Engineer: One target glutamate stands out, reached by both a threonine and an arginine of our nanobody. The target is an HPt domain-containing protein from Sediminimonas.

Target sequence: MVQKKPDITAEQDAILERALAPVRARFIEAIEGHILSFEALRREARNGHSSKESLKEIGQLAHKIAGIAGSVGYEEIGEAASTVERRVLECEASALDDGDRLASVDEVLEPLLELLEMKLDD

Starting nanobody: QVQLQESGGGVVGPGGSLRLACAFSGRNADKKNMAWFRQTPGEERDFVAAITWLRGKASYGDFVEGRFTITRDNAKNTVNLQMNFLKPEDTADYYCAAVKLKGYSWEPDYWGQGTQVTVSS

The two are predicted to dock like this:
């Protein structure tokens, strides 16, 4: 079998993967902490004492996840996180009461949590 | 290696209750999702219930119809299945498993030895 010259695209892909692999690994290592933070913030929002601030923090955490997830190949997580951030901003601008705001954010937060939990097993 | 030991099986009349327990141990066992499956002779193992290790989120097979409750106690390293309103159809060997969530299905990695549940008229 004649040995072929390496494809320049394959070489570039290998270089990119080596650069992204550490970022991806750190993202995976952080997933447990992200889930715990979302759960704590959701619980605080349900208690009603600091509901608006807890929802804002949920949006900020979702923003951070969305900013990284797509670049490391986790497009579904990135899209779910962007949806959570958008929903929080929409609720901040709305006339909804705190219970309705939490229910609205919860609707999109749960799918994100499921995707993150799936990644914990990988 | 994850090691799983079931207990709590037995014989009960229709409408009765049993509580199964699974003691789990081993490397990273506290970070494994846990599940119950059941099997009658000559059939494949059927999914009964699962619970995730981090959030404790439970899911159930359709035939459960709200009759069973899976719970997890990470301090004791146990997973329990509370079975209420038992029917003769629930007669089976019940197996504890450590599982991975793949898409929308549970893939078993490790199995216990099983515990027999018999619902007799």
């Amino acid at each position: 079998m004649v040995q072929k010259k390496p494809d320049i695209t394959a070489e570039q892909d290998a270089i990119l993967e080596r650069a992204l692999a550490p970022v991806r690994a750190r993202f995976i290592e952080a997933i447990e902490g992200h889930i715990l933070s979302f759960e704590a913030l959701r619980r605080e929002a349900r208690n009603g004492h600091s509901s608006k601030e807890s929802l804002k923090e949920i949006g900020q955490l979702a923003h951070k996840i969305a900013g990284i997830a797509g670049s490391v190949g986790y497009e579904e997580i990135g899209e779910a996180a962007s949806t959570v951030e958008r929903r929080v901003l929409e609720c901040e601008a709305s006339a909804l009461d705190d219970g309705d705001r939490l229910a609205s954010v919860d609707e999109v937060l749960e799918p994100l949590l499921e995707l993150l939990e799936m990644k914990l097993d990988d | 290696q994850v090691q799983l030991q079931e207990s709590g099986g037995g014989v009960v009349g229709p409408g009765g209750s049993l509580r199964l327990a699974c003691a789990f141990s081993g490397r990273n066992a506290d970070k494994k999702n846990m599940a119950w499956f059941r099997q009658t002779p000559g059939e494949e193992r059927d999914f009964v219930a699962a619970i995730t290790w981090l959030r404790g989120k439970a899911s159930y097979g359709d035939f459960v119809e709200g009759r069973f409750t899976i719970t997890r106690d990470n301090a004791k390293n146990t997973v329990n299945l509370q079975m209420n309103f038992l029917k003769p159809e629930d007669t089976a060997d019940y197996y504890c498993a450590a599982v991975k969530l793949k898409g929308y299905s549970w893939e078993p990695d490790y199995w216990g030895q099983g515990t027999q549940v018999t619902v007799s008229s």

Analyst: That is E117, numbering sequentially along each chain rather than by an antibody scheme. All structures and outcomes here are computed predictions, with no assay behind them.

The site is helical and acidic. In CDR2, binder T52 hydrogen-bonds to target E117, R55 and K57 pair with glutamates, and W53 and L54 cover nonpolar side chains. CDR1 reaches target E32 and D121, and CDR3 reaches M118 and D121. Each round mutates the parent, the best design so far.

Engineer: What comes of N to Y at position 33, K to N at 100 and G to L at 103?

Analyst: They are predicted to be severely damaging. Binder N33 in CDR1 hydrogen-bonds to target D121, while K100 and G103 in CDR3 only graze D121 and M118. The variant has no reliable placement, so blaming the lost hydrogen bond is conjecture.

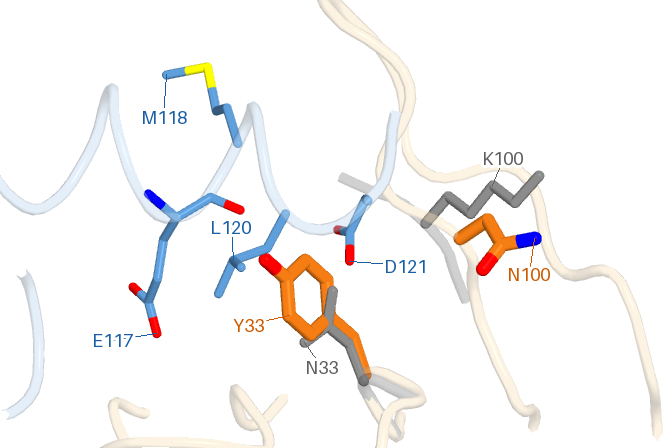
N to Y at 33 and K to N at 100, overlaid on the parent's pose near target E117, M118, L120 and D121, with old side chains gray, new ones orange and target residues blue. In every panel, a dashed line is a polar contact in that particular model; a bond that most other predictions lack is treated as absent in the text.

Engineer: And K to Y at position 57, with G to Y at 103?

Analyst: The pair is predicted to be damaging. Binder Y103 gains packing against target M118, but Y57 makes no lasting contact where lysine formed salt bridges with E110 and E114. Losing that charge probably outweighs the gain.

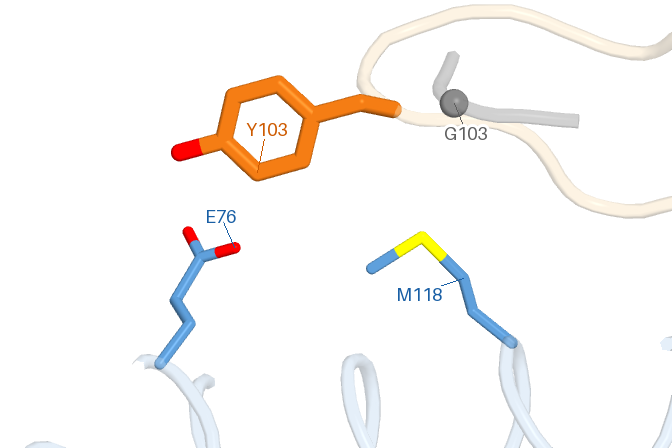
G to Y at 103, with target E76 and M118.

Engineer: What about R to D at position 55, L to I at 101 and G to Q at 103?

Analyst: Heavy damage is predicted, with no dependable pose. Binder R55 pairs with target E39, E110 and E117, which would likely repel an aspartate. The CDR3 mutations beside M118 may also contribute.

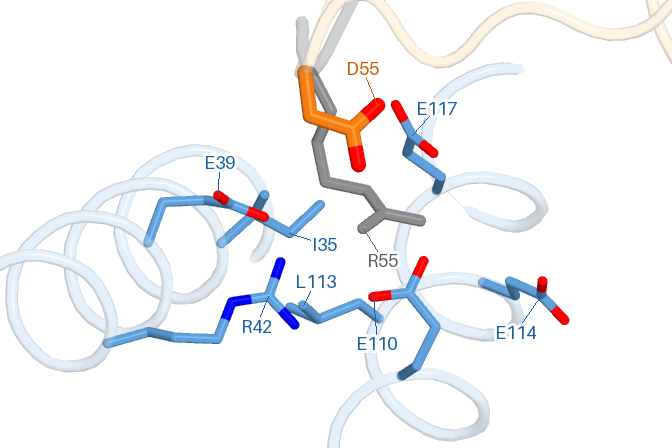
R to D at 55, overlaid on the parent's pose near target E39, E110 and E117.

Engineer: Take K to R at position 57, L to N at 101 and S to G at 105.

Analyst: This set is predicted to be advantageous and becomes the parent. Binder R57 keeps the salt bridge to target E110 and also lies against it, though the E114 bridge goes. N101 retains leucine's contact with M118 but loses the backbone hydrogen bond to D121. Position 105 stays off the target. Arginine's broad charged tip may suit this spot, but no mutation is isolated.

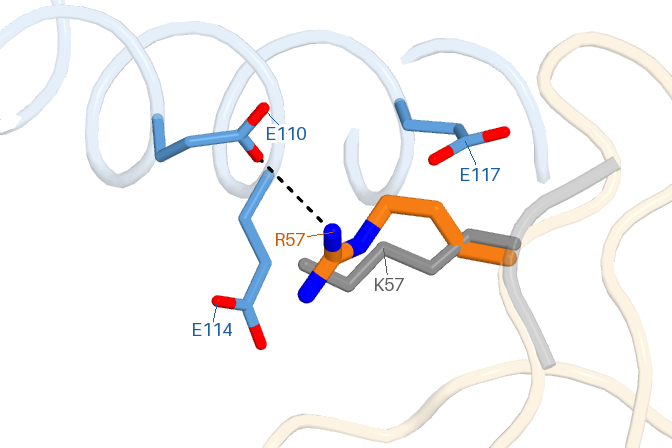
K to R at 57, with target E110, E114 and E117.

Engineer: Then N to G at position 28, M to I at 34 and R to I at 55?

Analyst: Together they are predicted to be advantageous, and all carry forward. Binder I55 keeps arginine's packing against target I35, E39 and L113, giving up its salt bridges and backbone hydrogen bond but escaping the like charge of R42. R57 now reaches L113 and E117, and N101 hydrogen-bonds to E114, while K31 and W53 let go of E32.

A nonpolar side chain may fit here once R57 takes over E117. Positions 28 and 34 make no steady contact but could act indirectly.

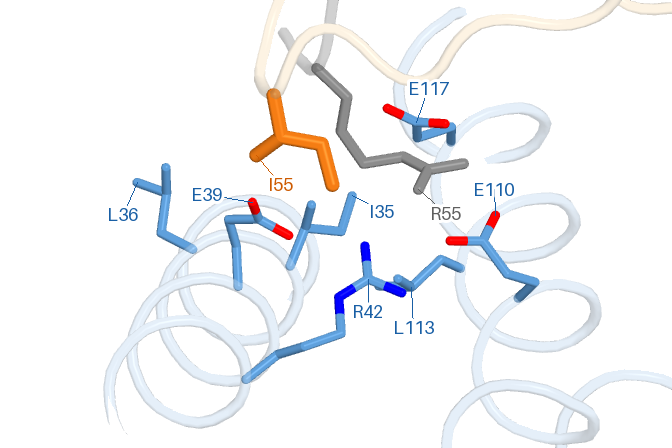
R to I at 55, with target I35, E39, R42 and L113.

Engineer: How do T to D at position 52 and W to F at 53 fare?

Analyst: They are predicted to be very damaging, leaving the pose uncertain. Aspartate would put a negative charge where binder T52 hydrogen-bonds to target E117. W53 rests on L120 and now hydrogen-bonds to D121, and phenylalanine lacks its ring NH. Either mutation could be responsible.

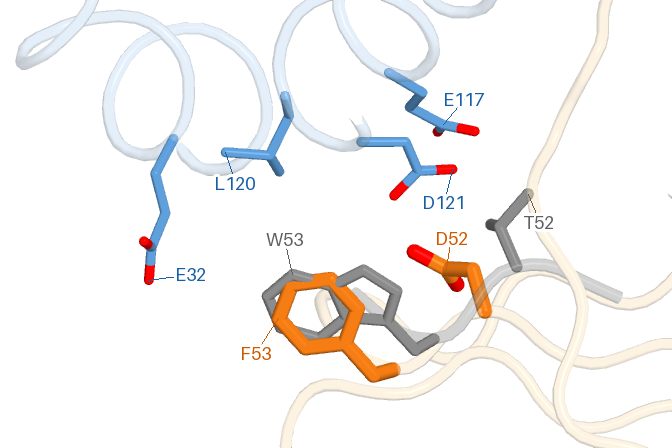
T to D at 52 and W to F at 53, with target E117, L120 and D121.

Engineer: Consider N to A at position 33 and I to L at 55.

Analyst: These too are predicted to be strongly damaging, and no trustworthy complex emerges. Alanine cannot make binder N33's hydrogen bond to target D121. Leucine branches differently from isoleucine and may fit less well against I35 and L113.

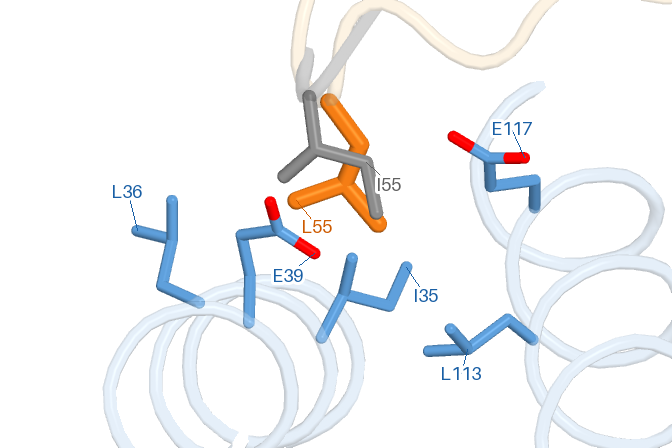
I to L at 55, overlaid on the parent's pose near target I35, E39 and L113.

Engineer: Suppose W goes to L at position 53, L to W at 54 and R to K at 57?

Analyst: The combination is predicted to be severely damaging, with no settled pose. Binder L54 sits against target E32, I35, L36 and L120, where tryptophan may be too large. Leucine at 53 cannot bond to D121 through its side chain. Lysine keeps the charge and served in the starting design, making it a less obvious suspect.

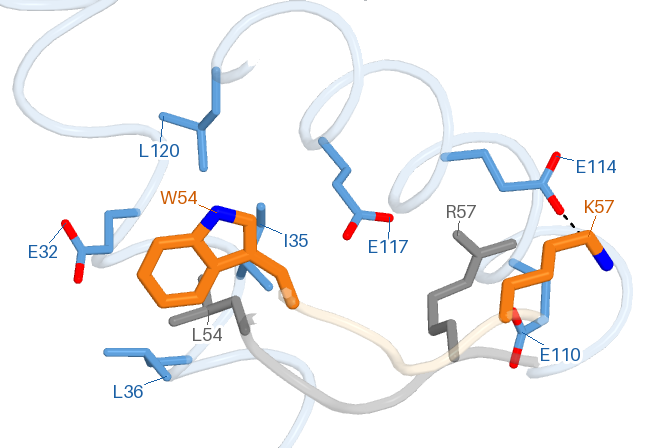
L to W at 54 and R to K at 57, with target I35, L36, E110, E117 and L120.

Engineer: What of V to A at position 99 and Y to S at 104?

Analyst: Both join the parent, as the pair is predicted to be advantageous. Neither CDR3 position holds a steady contact before or after, so contacts do not explain it. Smaller side chains might let the loop settle differently.

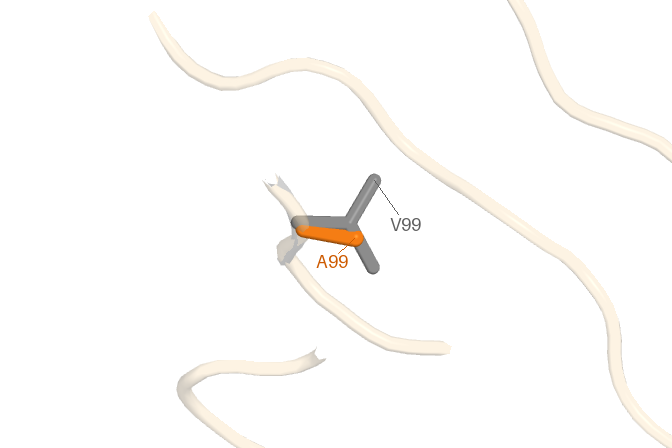
V to A at 99, with no target residue close enough to draw.

Engineer: And I to V at position 55, with R to F at 57?

Analyst: That is predicted to be highly damaging, and the placement becomes unreliable. Binder R57 lies along target E110, L113, E114 and E117, forming salt bridges with E110 and E117 that phenylalanine cannot replace. Valine also offers I35 and L113 less surface.

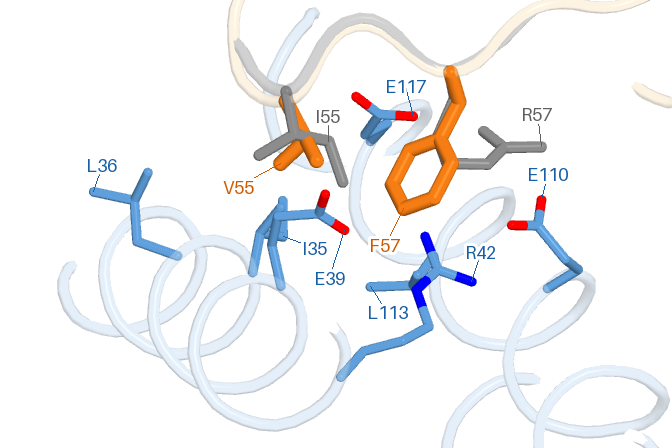
I to V at 55 and R to F at 57, overlaid on the parent's pose near target I35, E110, L113 and E117.

Engineer: How about N to D at position 101 and G to T at 103?

Analyst: Major damage is predicted, and the pose shifts. Binder N101 hydrogen-bonds to target E114 and rests against M118, whereas D101 merely brushes D121. T103, like glycine, only skims M118. W53 loses L120 and D121, and I55 loses L113. Repulsion between the new aspartate and this acidic surface is a plausible cause.

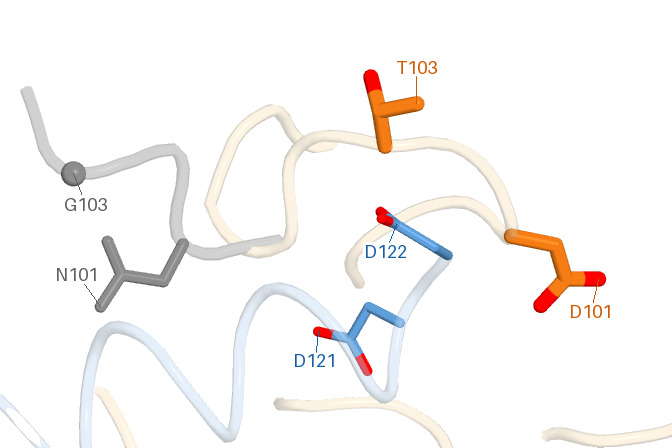
N to D at 101 and G to T at 103, with the old binder overlaid on the new pose near target D121 and D122.

Engineer: What follows from L to W at position 54 and N to S at 101?

Analyst: They are predicted to be very damaging, with no credible docking. Tryptophan may crowd the target patch of I35, L36 and L120 that leucine covers, and serine may fall short of E114.

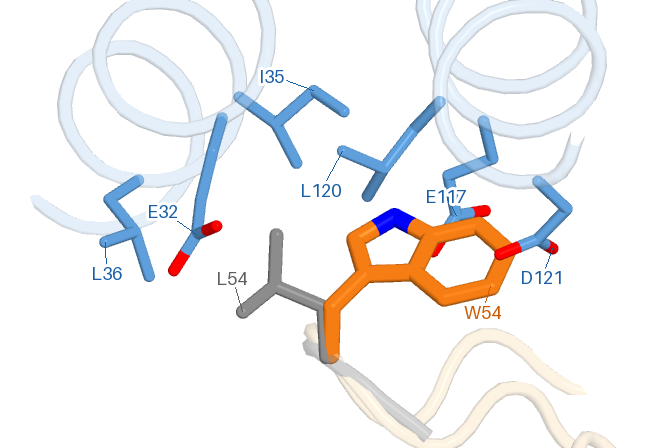
L to W at 54, overlaid on the parent's pose near target I35, L36 and L120.

Engineer: And L to Y at position 54, with R to H at 57?

Analyst: Again the pair is predicted to be severely damaging, and the pose is unresolved. Tyrosine brings a ring and hydroxyl to leucine's largely nonpolar spot. Histidine, shorter and mostly neutral, is unlikely to preserve arginine's bridges to target E110 and E117.

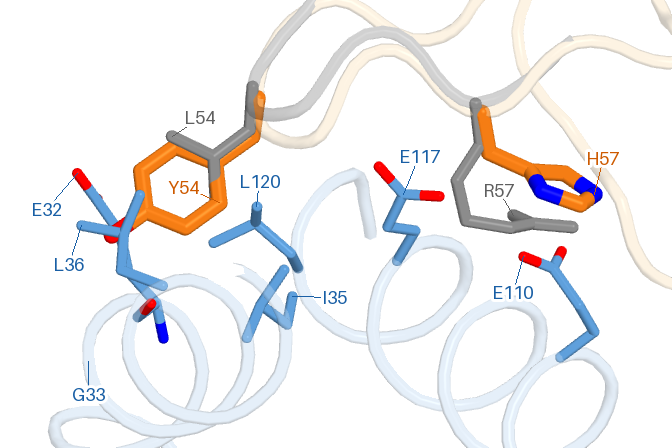
L to Y at 54 and R to H at 57, overlaid on the parent's pose near target L36, E110, E117 and L120.

Engineer: Take T to V at position 52, I to L at 55 and K to F at 100.

Analyst: The prediction is that they are strongly damaging, without a dependable pose. Valine has threonine's shape but no hydroxyl for target E117. Leucine reshapes the contact with I35 and L113, and phenylalanine removes a positive charge near D121. Their effects cannot be separated.

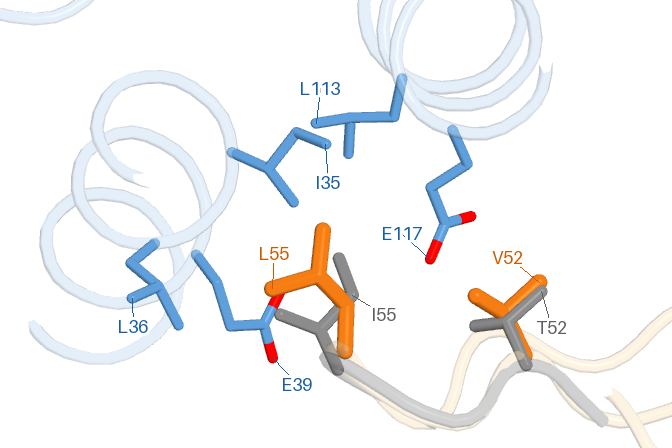
T to V at 52 and I to L at 55, overlaid on the parent's pose near target I35, L113 and E117.

Engineer: What about T to A at position 52, L to V at 54 and G to A at 103?

Analyst: These are predicted to be highly damaging, and the docking is doubtful. Alanine at 52 also lacks the hydroxyl for target E117, and valine may be too short to span I35, L36 and L120. Position 103 had little contact to lose.

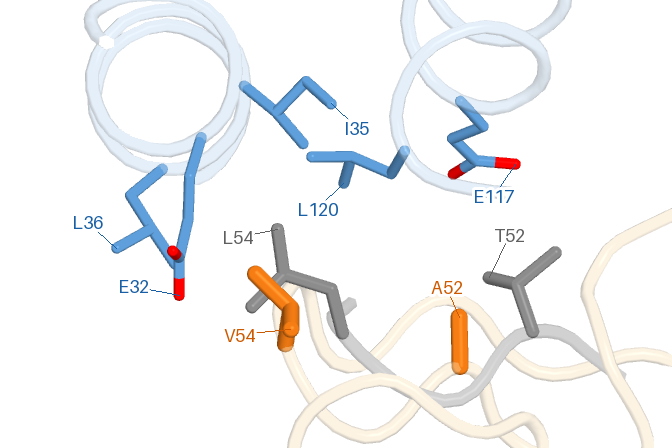
T to A at 52 and L to V at 54, with target I35, L36, E117 and L120.

Engineer: Then I to Q at position 55 and R to E at 57?

Analyst: Severe damage is predicted, with no reliable complex. Glutamate reverses the charge facing target E110 and E117, probably turning attraction into repulsion. Glutamine replaces isoleucine's compact nonpolar shape beside I35 and L113.

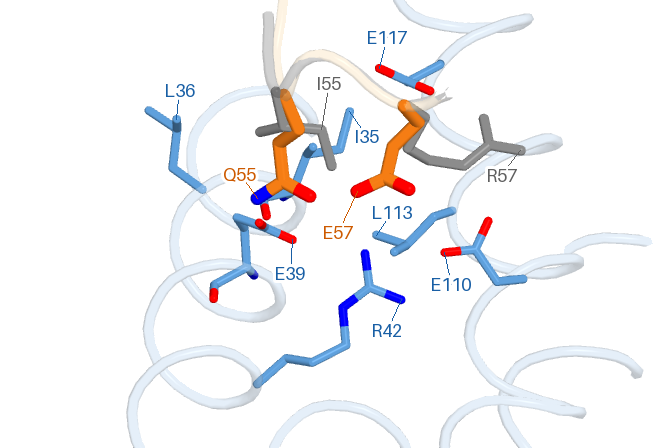
I to Q at 55 and R to E at 57, overlaid on the parent's pose near target I35, E110, L113 and E117.

Engineer: Consider I to R at position 55, N to T at 101 and G to F at 103.

Analyst: The set is predicted to be very damaging, despite its new contacts. Binder R55 regains salt bridges to target E39, E110 and E117, but again sits near R42. R57 loses L113 and its E117 bridge, pairing with E114 instead. T101 keeps M118 and trades the E114 hydrogen bond for one to D121. F103 lies against E76, L115 and M118, and K102 pairs with D122. The arginines may compete for E117, though contacts alone do not explain the decline.

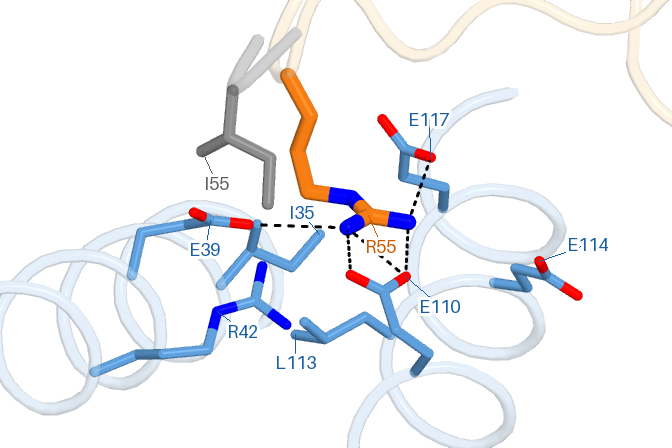
I to R at 55, with target E39, R42, E110 and E117.

Engineer: And L to W at position 54, with K to R at 100?

Analyst: This is predicted to be severely damaging, with no convincing placement. Arginine conserves the charge at a position that only grazes target D121, so suspicion falls on tryptophan crowding I35, L36 and L120, as in earlier rounds.

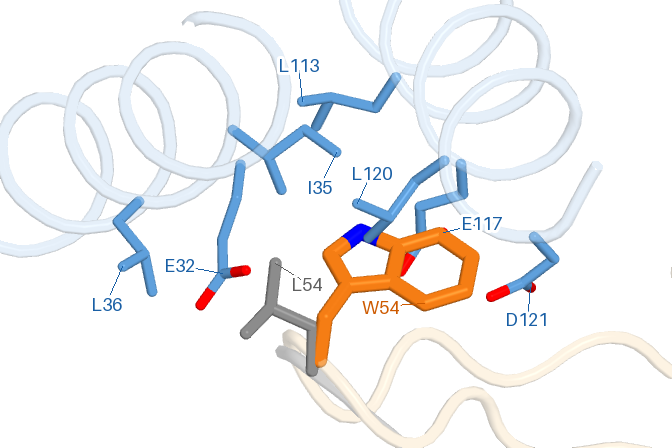
L to W at 54, overlaid on the parent's pose near target I35, L36 and L120.

Engineer: Which design comes out best?

Analyst: The parent from round nine, predicted to be far better than the start, with a confidently modelled interface. It carries G28, I34, I55, R57, A99, N101, S104 and G105.

Final nanobody: QVQLQESGGGVVGPGGSLRLACAFSGRGADKKNIAWFRQTPGEERDFVAAITWLIGRASYGDFVEGRFTITRDNAKNTVNLQMNFLKPEDTADYYCAAAKNKGSGWEPDYWGQGTQVTVSS

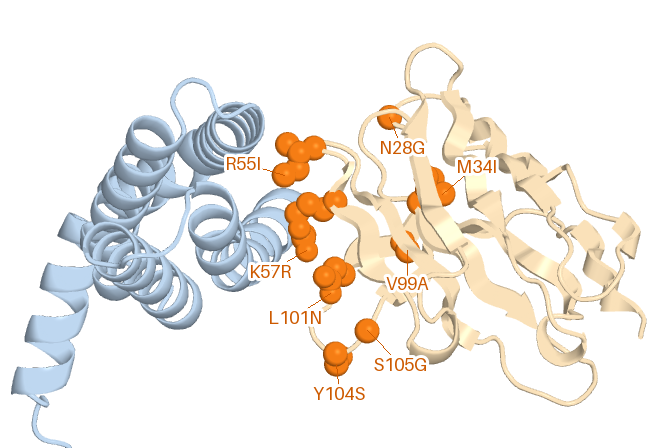
The whole final complex, target pale blue and binder pale orange, with side chains that differ from the start as orange spheres.

Engineer: So what does this target want?

Analyst: The predictions favor a nonpolar CDR2 core, with binder L54 against target I35, L36 and L120, and I55 against I35, E39 and L113. Beside it they favor arginine at 57, spanning E110 and E117. Neutral hydrogen-bond donors meet the other acids: T52 at E117, N33 and W53 at D121, and N101 at E114, with W53 also covering L120 and N101 covering M118. Small residues at 99, 104 and 105 accompany the gains.

They disfavor acidic residues at 52, 55, 57 or 101, aromatic or shorter side chains at 54, loss of the positive charge at 57, and anything larger than glycine at 103. Every round combines mutations, so these preferences are inferences, firmest where a pattern recurs.